Substitutions in a minibinder against a LytTr DNA-binding domain

A site built from strands and their adjoining loops poses a mixed chemical problem: backbone groups need hydrogen-bond partners, while nonpolar side chains lie beside charged ones that are costly to bury. The target here, a LytTr DNA-binding domain-containing protein from Spirosomataceae, presents such a site to a 65-residue minibinder. All structures and binding outcomes below come from computation, not experiment.

Target sequence: MKKCINADPHDIVMLKAEANYTVYYFKNGEKYISGFTLKIHEEKEELKSFIRVNRSHLLNPEHIKKLKTKDKVTRILMSNGVETHVSRRRNPFKAAL

Starting binder: SNAIDRVEAVMASLSPREKRIFSNAMAAALHRHGVEGFSEKEPERDARIFADVMREFRRRLKAAQ

A model of the two together, with the target as the first chain:
Amino acid sequence: MKKCINADPHDIVMLKAEANYTVYYFKNGEKYISGFTLKIHEEKEELKSFIRVNRSHLLNPEHIKKLKTKDKVTRILMSNGVETHVSRRRNPFKAAL
Amino acid sequence: SNAIDRVEAVMASLSPREKRIFSNAMAAALHRHGVEGFSEKEPERDARIFADVMREFRRRLKAAQ
Repeated sequence: MKKCINADPHDIVMLKAEANYTVYYFKNGEKYISGFTLKIHEEKEELKSFIRVNRSHLLNPEHIKKLKTKDKVTRILMSNGVETHVSRRRNPFKAAL
Repeated sequence: SNAIDRVEAVMASLSPREKRIFSNAMAAALHRHGVEGFSEKEPERDARIFADVMREFRRRLKAAQ
């Protein structure tokens, strides 16, 4: 397995799956493209605190700006302006709502 | 533009099937170069790898016909 990127997890806003590769979004607006899938990154120890909310999004909870549930749909706004939703099968926020 | 911008531009022009072929070609090229991914900090290295990605992608597209 290749090395993890050399970055402080606090600087990572989120990861997003694109086809078979992963994009890291940093708080300074920079990006990193990994040739590995989101599933592989999700299992990394330094990212254990990140929350997988659907097939394409792994979120750093430190960078969640707003979380709202309406009509049984949970929507999340990240600090970088990205908006996503929690899939019905992956609602990790039940206890926090 | 850097390699990340070029990857995103290519992906925007591709069908879902072509996107899978491209991402597999990218993974193969990254692996051959011993590199996990593209950053904004290694432009010369990443340009060489991206050229290899495009060569690999074109080769795989032809083979898939």

In the starting model, the binder's first helix lies against target Y21, K31 and I33, and its second against target N20, Y21 and I33. Binder loop residues 36 to 40 run alongside target residues 30 to 36. Each mutant carries one binder substitution and is compared with the baseline, the best design so far.

Binding by the mutant with S to D at position 39 is predicted to trail that of the baseline by far. The loop serine rests against target Y32, whereas the aspartate mutant cannot be placed reliably. A carboxylate may be poorly tolerated beside that aromatic ring.

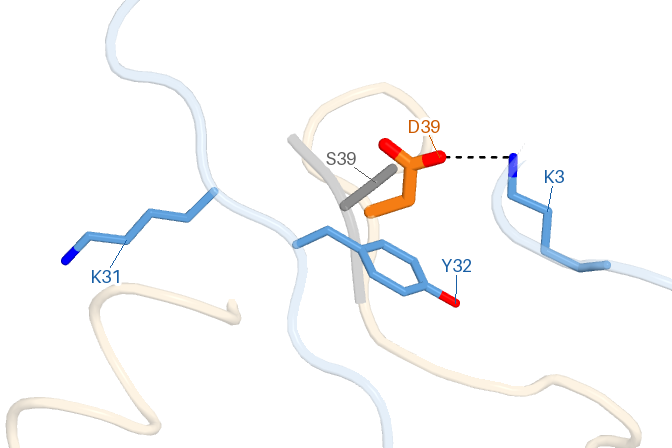
S to D at position 39, with the old side chain gray, the new one orange, and target K3, K31 and Y32 blue. The close-ups each come from a single predicted structure, whose polar contacts are dashed; the text follows the consensus of the predictions, so the two can differ.

Calculations indicate that E to N at position 36 favors complex formation. Both loop residues make a backbone-to-backbone hydrogen bond with target G35 and lie against target F36, so the contacts do not explain the gain. This mutant becomes the baseline.

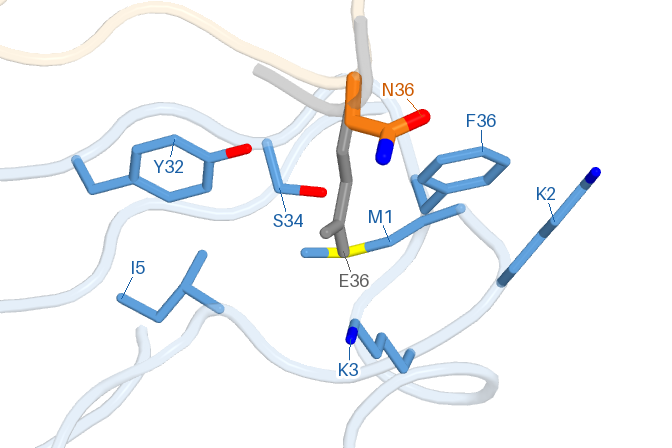
E to N at position 36, with target K2, K3, Y32, S34 and F36.

With I to Y at position 4, the binder's hold is expected to loosen sharply. The isoleucine, in the first helix, sits against target K31 and I33, but tyrosine yields no dependable complex. Its larger ring and hydroxyl may not fit that spot.

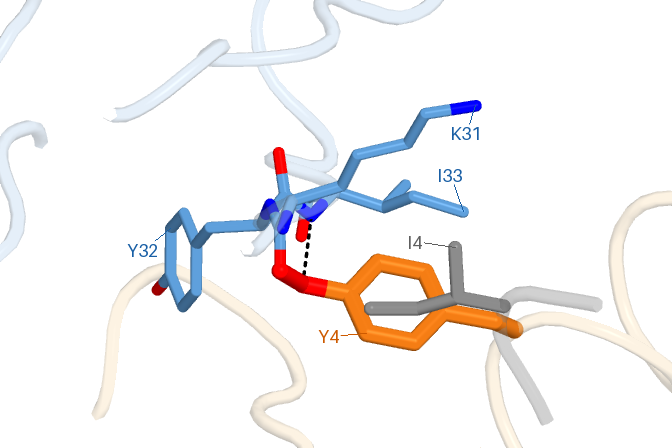
I to Y at position 4, with target K31, Y32 and I33.

L to I at position 30, set against the baseline, gives far weaker predicted binding. This second-helix leucine only grazes target G35, yet its isomer leaves the docking uncertain. So faint a contact explains little, although branching at the beta carbon could disturb the binder's own helix.

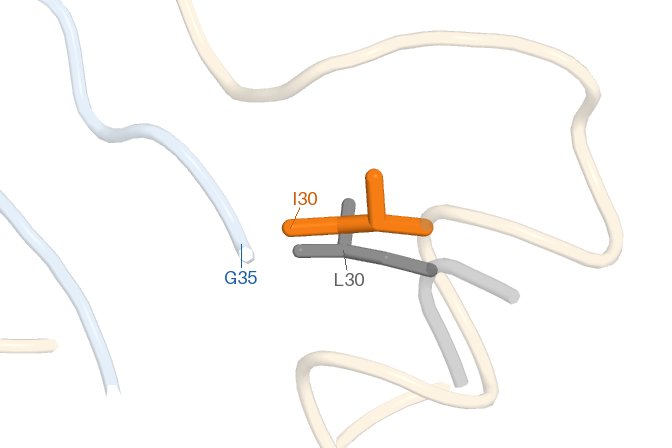
L to I at position 30, with target G35.

Modelled binding with N to I at position 24 falls behind the baseline. From the second helix, asparagine hydrogen-bonds to target N20, which isoleucine merely brushes. Losing that polar pairing is a likely cost.

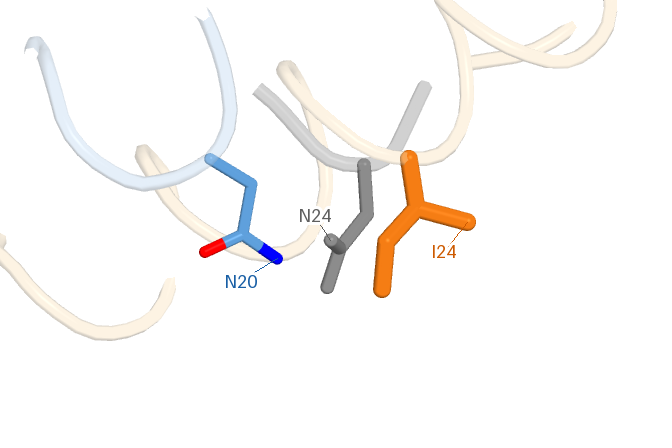
N to I at position 24, with target N20.

V to A at position 7 is calculated to disfavor complex formation. The first-helix valine presses on target I33, while alanine scarcely reaches it or target Y21. Binder M26 also loses contact with I33, although binder M11 gains one with target E18. Poorer coverage of the nonpolar I33 probably accounts for the decline.

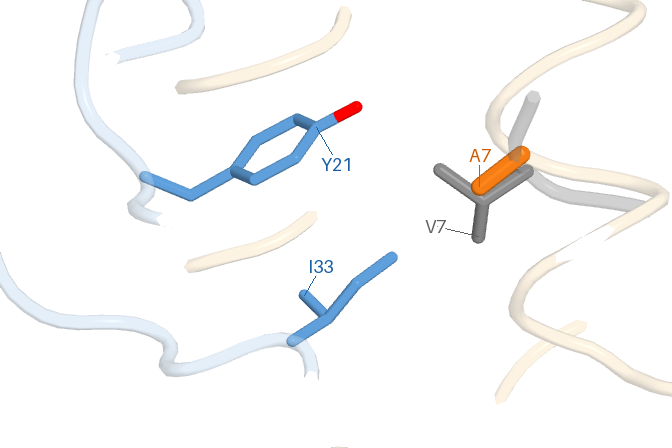
V to A at position 7, with target Y21 and I33.

Given F to W at position 38, the predicted hold slackens greatly. The loop phenylalanine both pairs its backbone with target I33 and packs against that residue. Tryptophan gives no trustworthy arrangement, suggesting that the bulkier indole cannot be housed with the backbones paired.

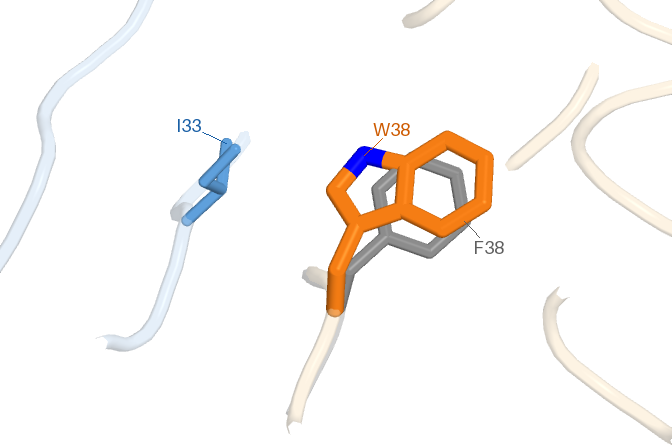
F to W at position 38, with target I33.

Relative to the baseline, N to H at position 24 is computed to bind more weakly. Histidine keeps a hydrogen bond to target N20 and adds packing against it, so the contacts leave the loss unexplained. Together with the isoleucine result, this suggests a preference for the size and geometry of asparagine.

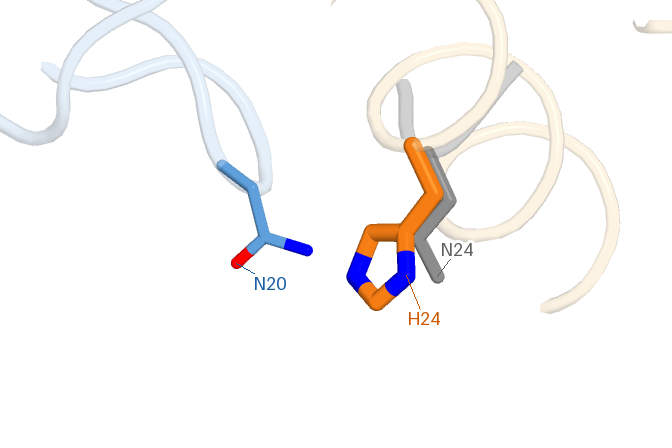
N to H at position 24, with target N20.

Predicted binding with E to Q at position 40 resembles that of the baseline. Glutamine removes a negative charge near target E30 while retaining the loop's contact with that residue and its hydrogen bond to the target K31 backbone. Binder I4 also picks up target Y32. The repulsion apparently costs little, and the substitution is not kept.

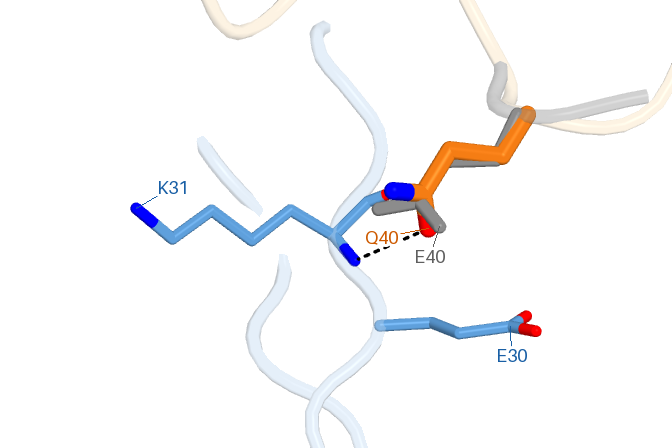
E to Q at position 40, with target E30 and K31.

Calculations indicate that M to F at position 11 strongly disfavors the complex. The first-helix methionine leans on target Y21, and phenylalanine extends the contact to target E18 and A19. Broader contact does not account for a loss, but a rigid ring may crowd a surface to which methionine can adapt.

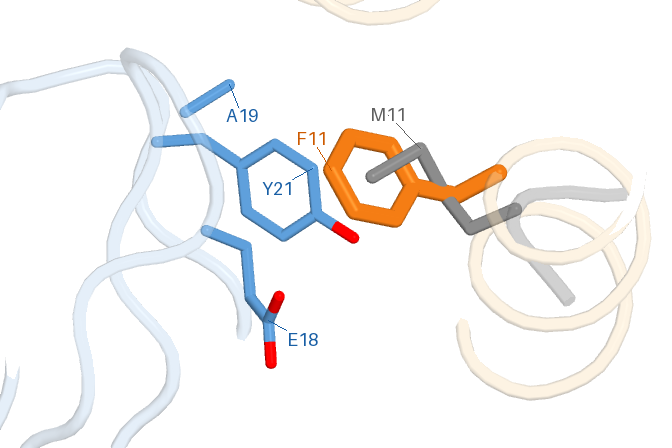
M to F at position 11, with target E18, A19 and Y21.

With A to K at position 27, the binder's hold is expected to tighten. Alanine hardly reaches target G35 from the second helix, whereas lysine lies against both N20 and G35 of the target. Binder S23 also gains a hydrogen bond to N20 relative to the baseline. The longer side chain seems to bridge a gap, and it joins N36 in the new baseline.

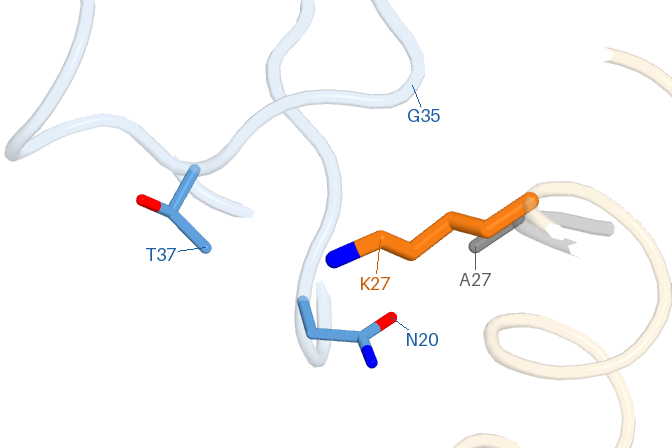
A to K at position 27, with target N20, G35 and T37.

L to T at position 30, compared with this baseline, is far weaker in predicted binding. Leucine's glancing contact with target G35 gives way to an unreliable complex. Threonine, like isoleucine, is beta-branched, which again suggests an effect on the binder's own structure.

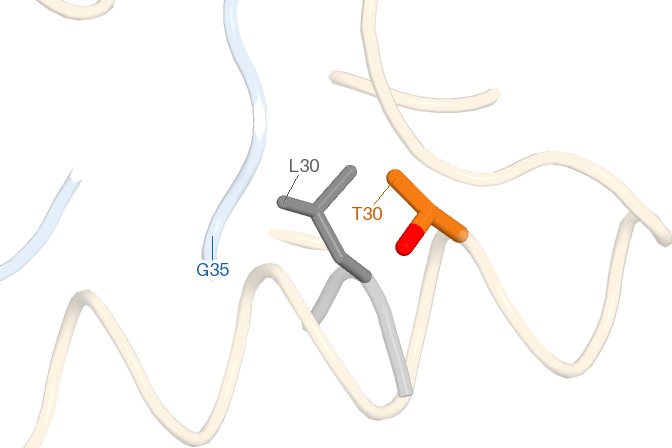
L to T at position 30, with target G35.

Binding with N to W at position 36 is predicted to trail the baseline, in which asparagine now hydrogen-bonds to the backbone of target K2. Tryptophan retains the target G35 and F36 contacts and spreads over target M1, K3 and C4. However, the K2 bond disappears, as does a bond from binder S23 to target N20, and the added packing apparently cannot compensate.

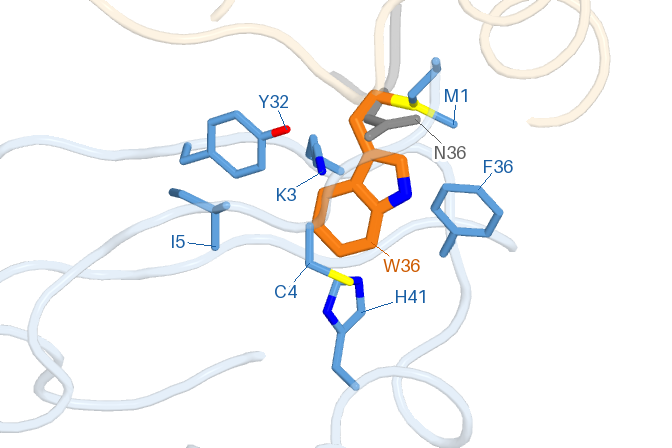
N to W at position 36, with target M1, K3, C4 and F36.

F to P at position 38 is computed to disfavor association heavily. The phenylalanine's backbone pairing and packing with target I33 are replaced by no credible binding mode. Proline lacks both a backbone NH and an aromatic ring, so it and tryptophan may upset the same close fit in different ways.

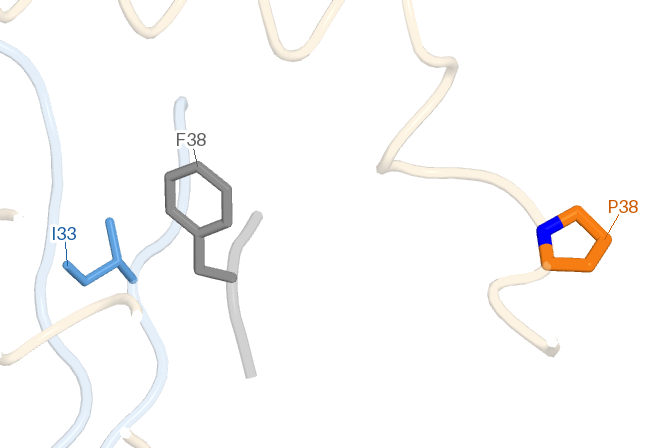
F to P at position 38, with the mutant laid onto the earlier design's pose beside target I33.

When N to E at position 36 restores the starting residue, the modelled hold loosens. Glutamate keeps the target G35 and F36 contacts and meets target M1 and K3, but the bond to target K2 and one from binder S23 to target N20 are lost. As with tryptophan, a larger residue seems to suit this spot less well than a short amide.

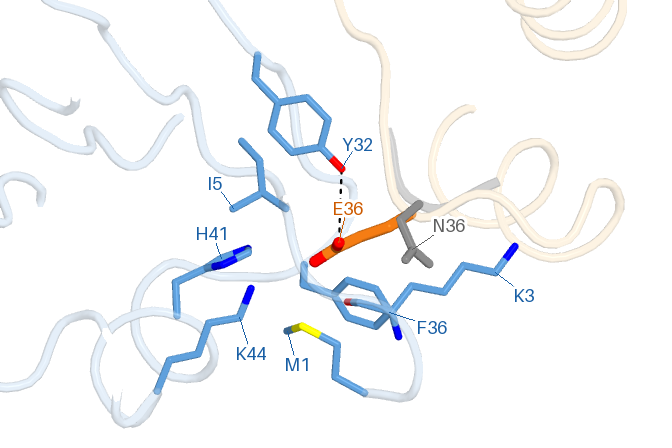
N to E at position 36, with target M1, K3 and F36.

K to R at position 27 and the baseline are about equivalent in predicted binding. Arginine preserves the packing against target N20 and G35 and adds a hydrogen bond to the G35 backbone, with no evident benefit. Either long, positively charged side chain appears to serve, and lysine stays.

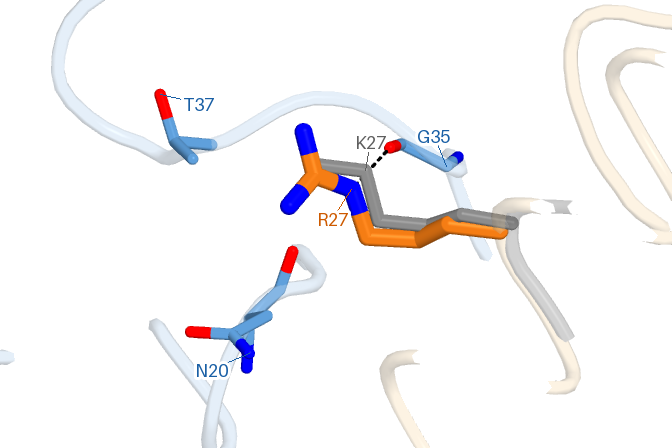
K to R at position 27, with target N20, G35 and T37.

Computed binding with K to H at position 27 falls short of the baseline. Histidine hydrogen-bonds to the target G35 backbone but gives up the packing against target N20 and G35, and binder S23 loses a bond to N20. Across alanine, lysine, arginine and histidine, reach and perhaps charge appear to matter more than a bond to G35.

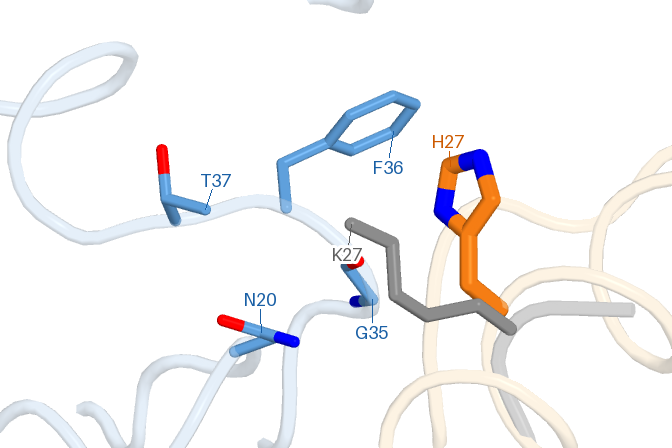
K to H at position 27, with target N20, G35, F36 and T37.

Calculations indicate that S to R at position 23 greatly disfavors complex formation. This second-helix serine hydrogen-bonds to both the backbone and side chain of target N20 and nestles against target Y21. The arginine mutant cannot be docked with confidence, probably because the space admits only a small residue.

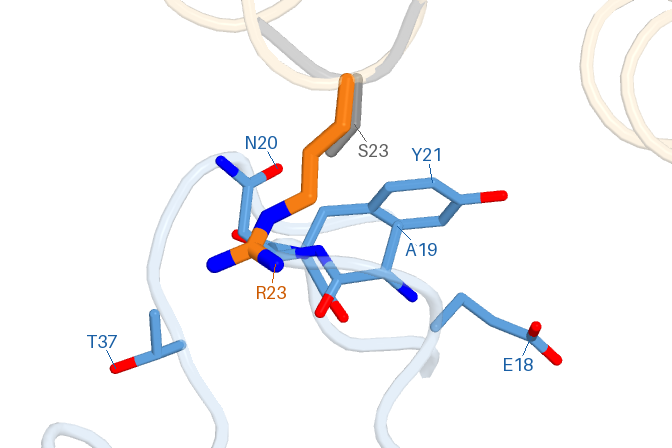
S to R at position 23, with the mutant laid onto the earlier design's pose beside target E18, A19, N20 and Y21.

The best design combines E to N at position 36 with A to K at position 27. It is predicted to bind far better than the starting binder, and its interface is modelled with confidence.

Final binder: SNAIDRVEAVMASLSPREKRIFSNAMKAALHRHGVNGFSEKEPERDARIFADVMREFRRRLKAAQ

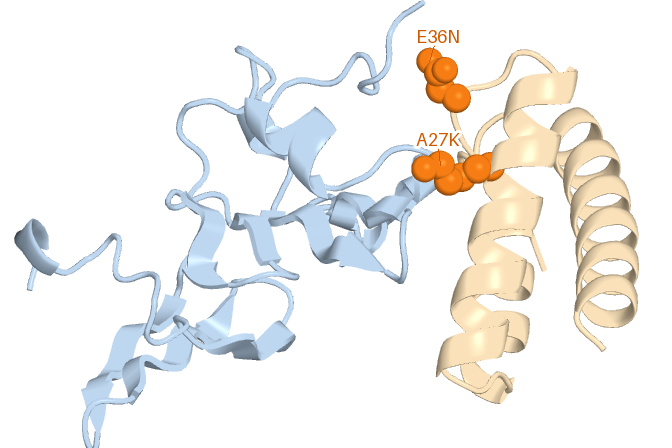
The whole final complex, with the target pale blue, the binder pale orange and the side chains that differ from the start as orange spheres.

The predictions favor a binder whose loop pairs its backbone with target I33 and G35, with a short amide at position 36, phenylalanine at 38 and serine at 39. Position 40 accepts glutamate or glutamine. On the helices, they favor nonpolar I4, V7 and M11 over target K31, I33 and Y21. Binder M26 adds packing there and binder E8 forms a salt bridge with target K31, although neither is tested by substitution. Around target N20, the models prefer small, polar S23 and N24 on the binder, with a long lysine or arginine at 27 that also reaches target G35.

The same predictions argue against greater bulk at binder positions 4, 11, 23, 36 and 38, a shorter side chain at 7, proline at 38 and aspartate at 39. They also favor leucine over beta-branched residues at position 30, even though it makes little contact with the target.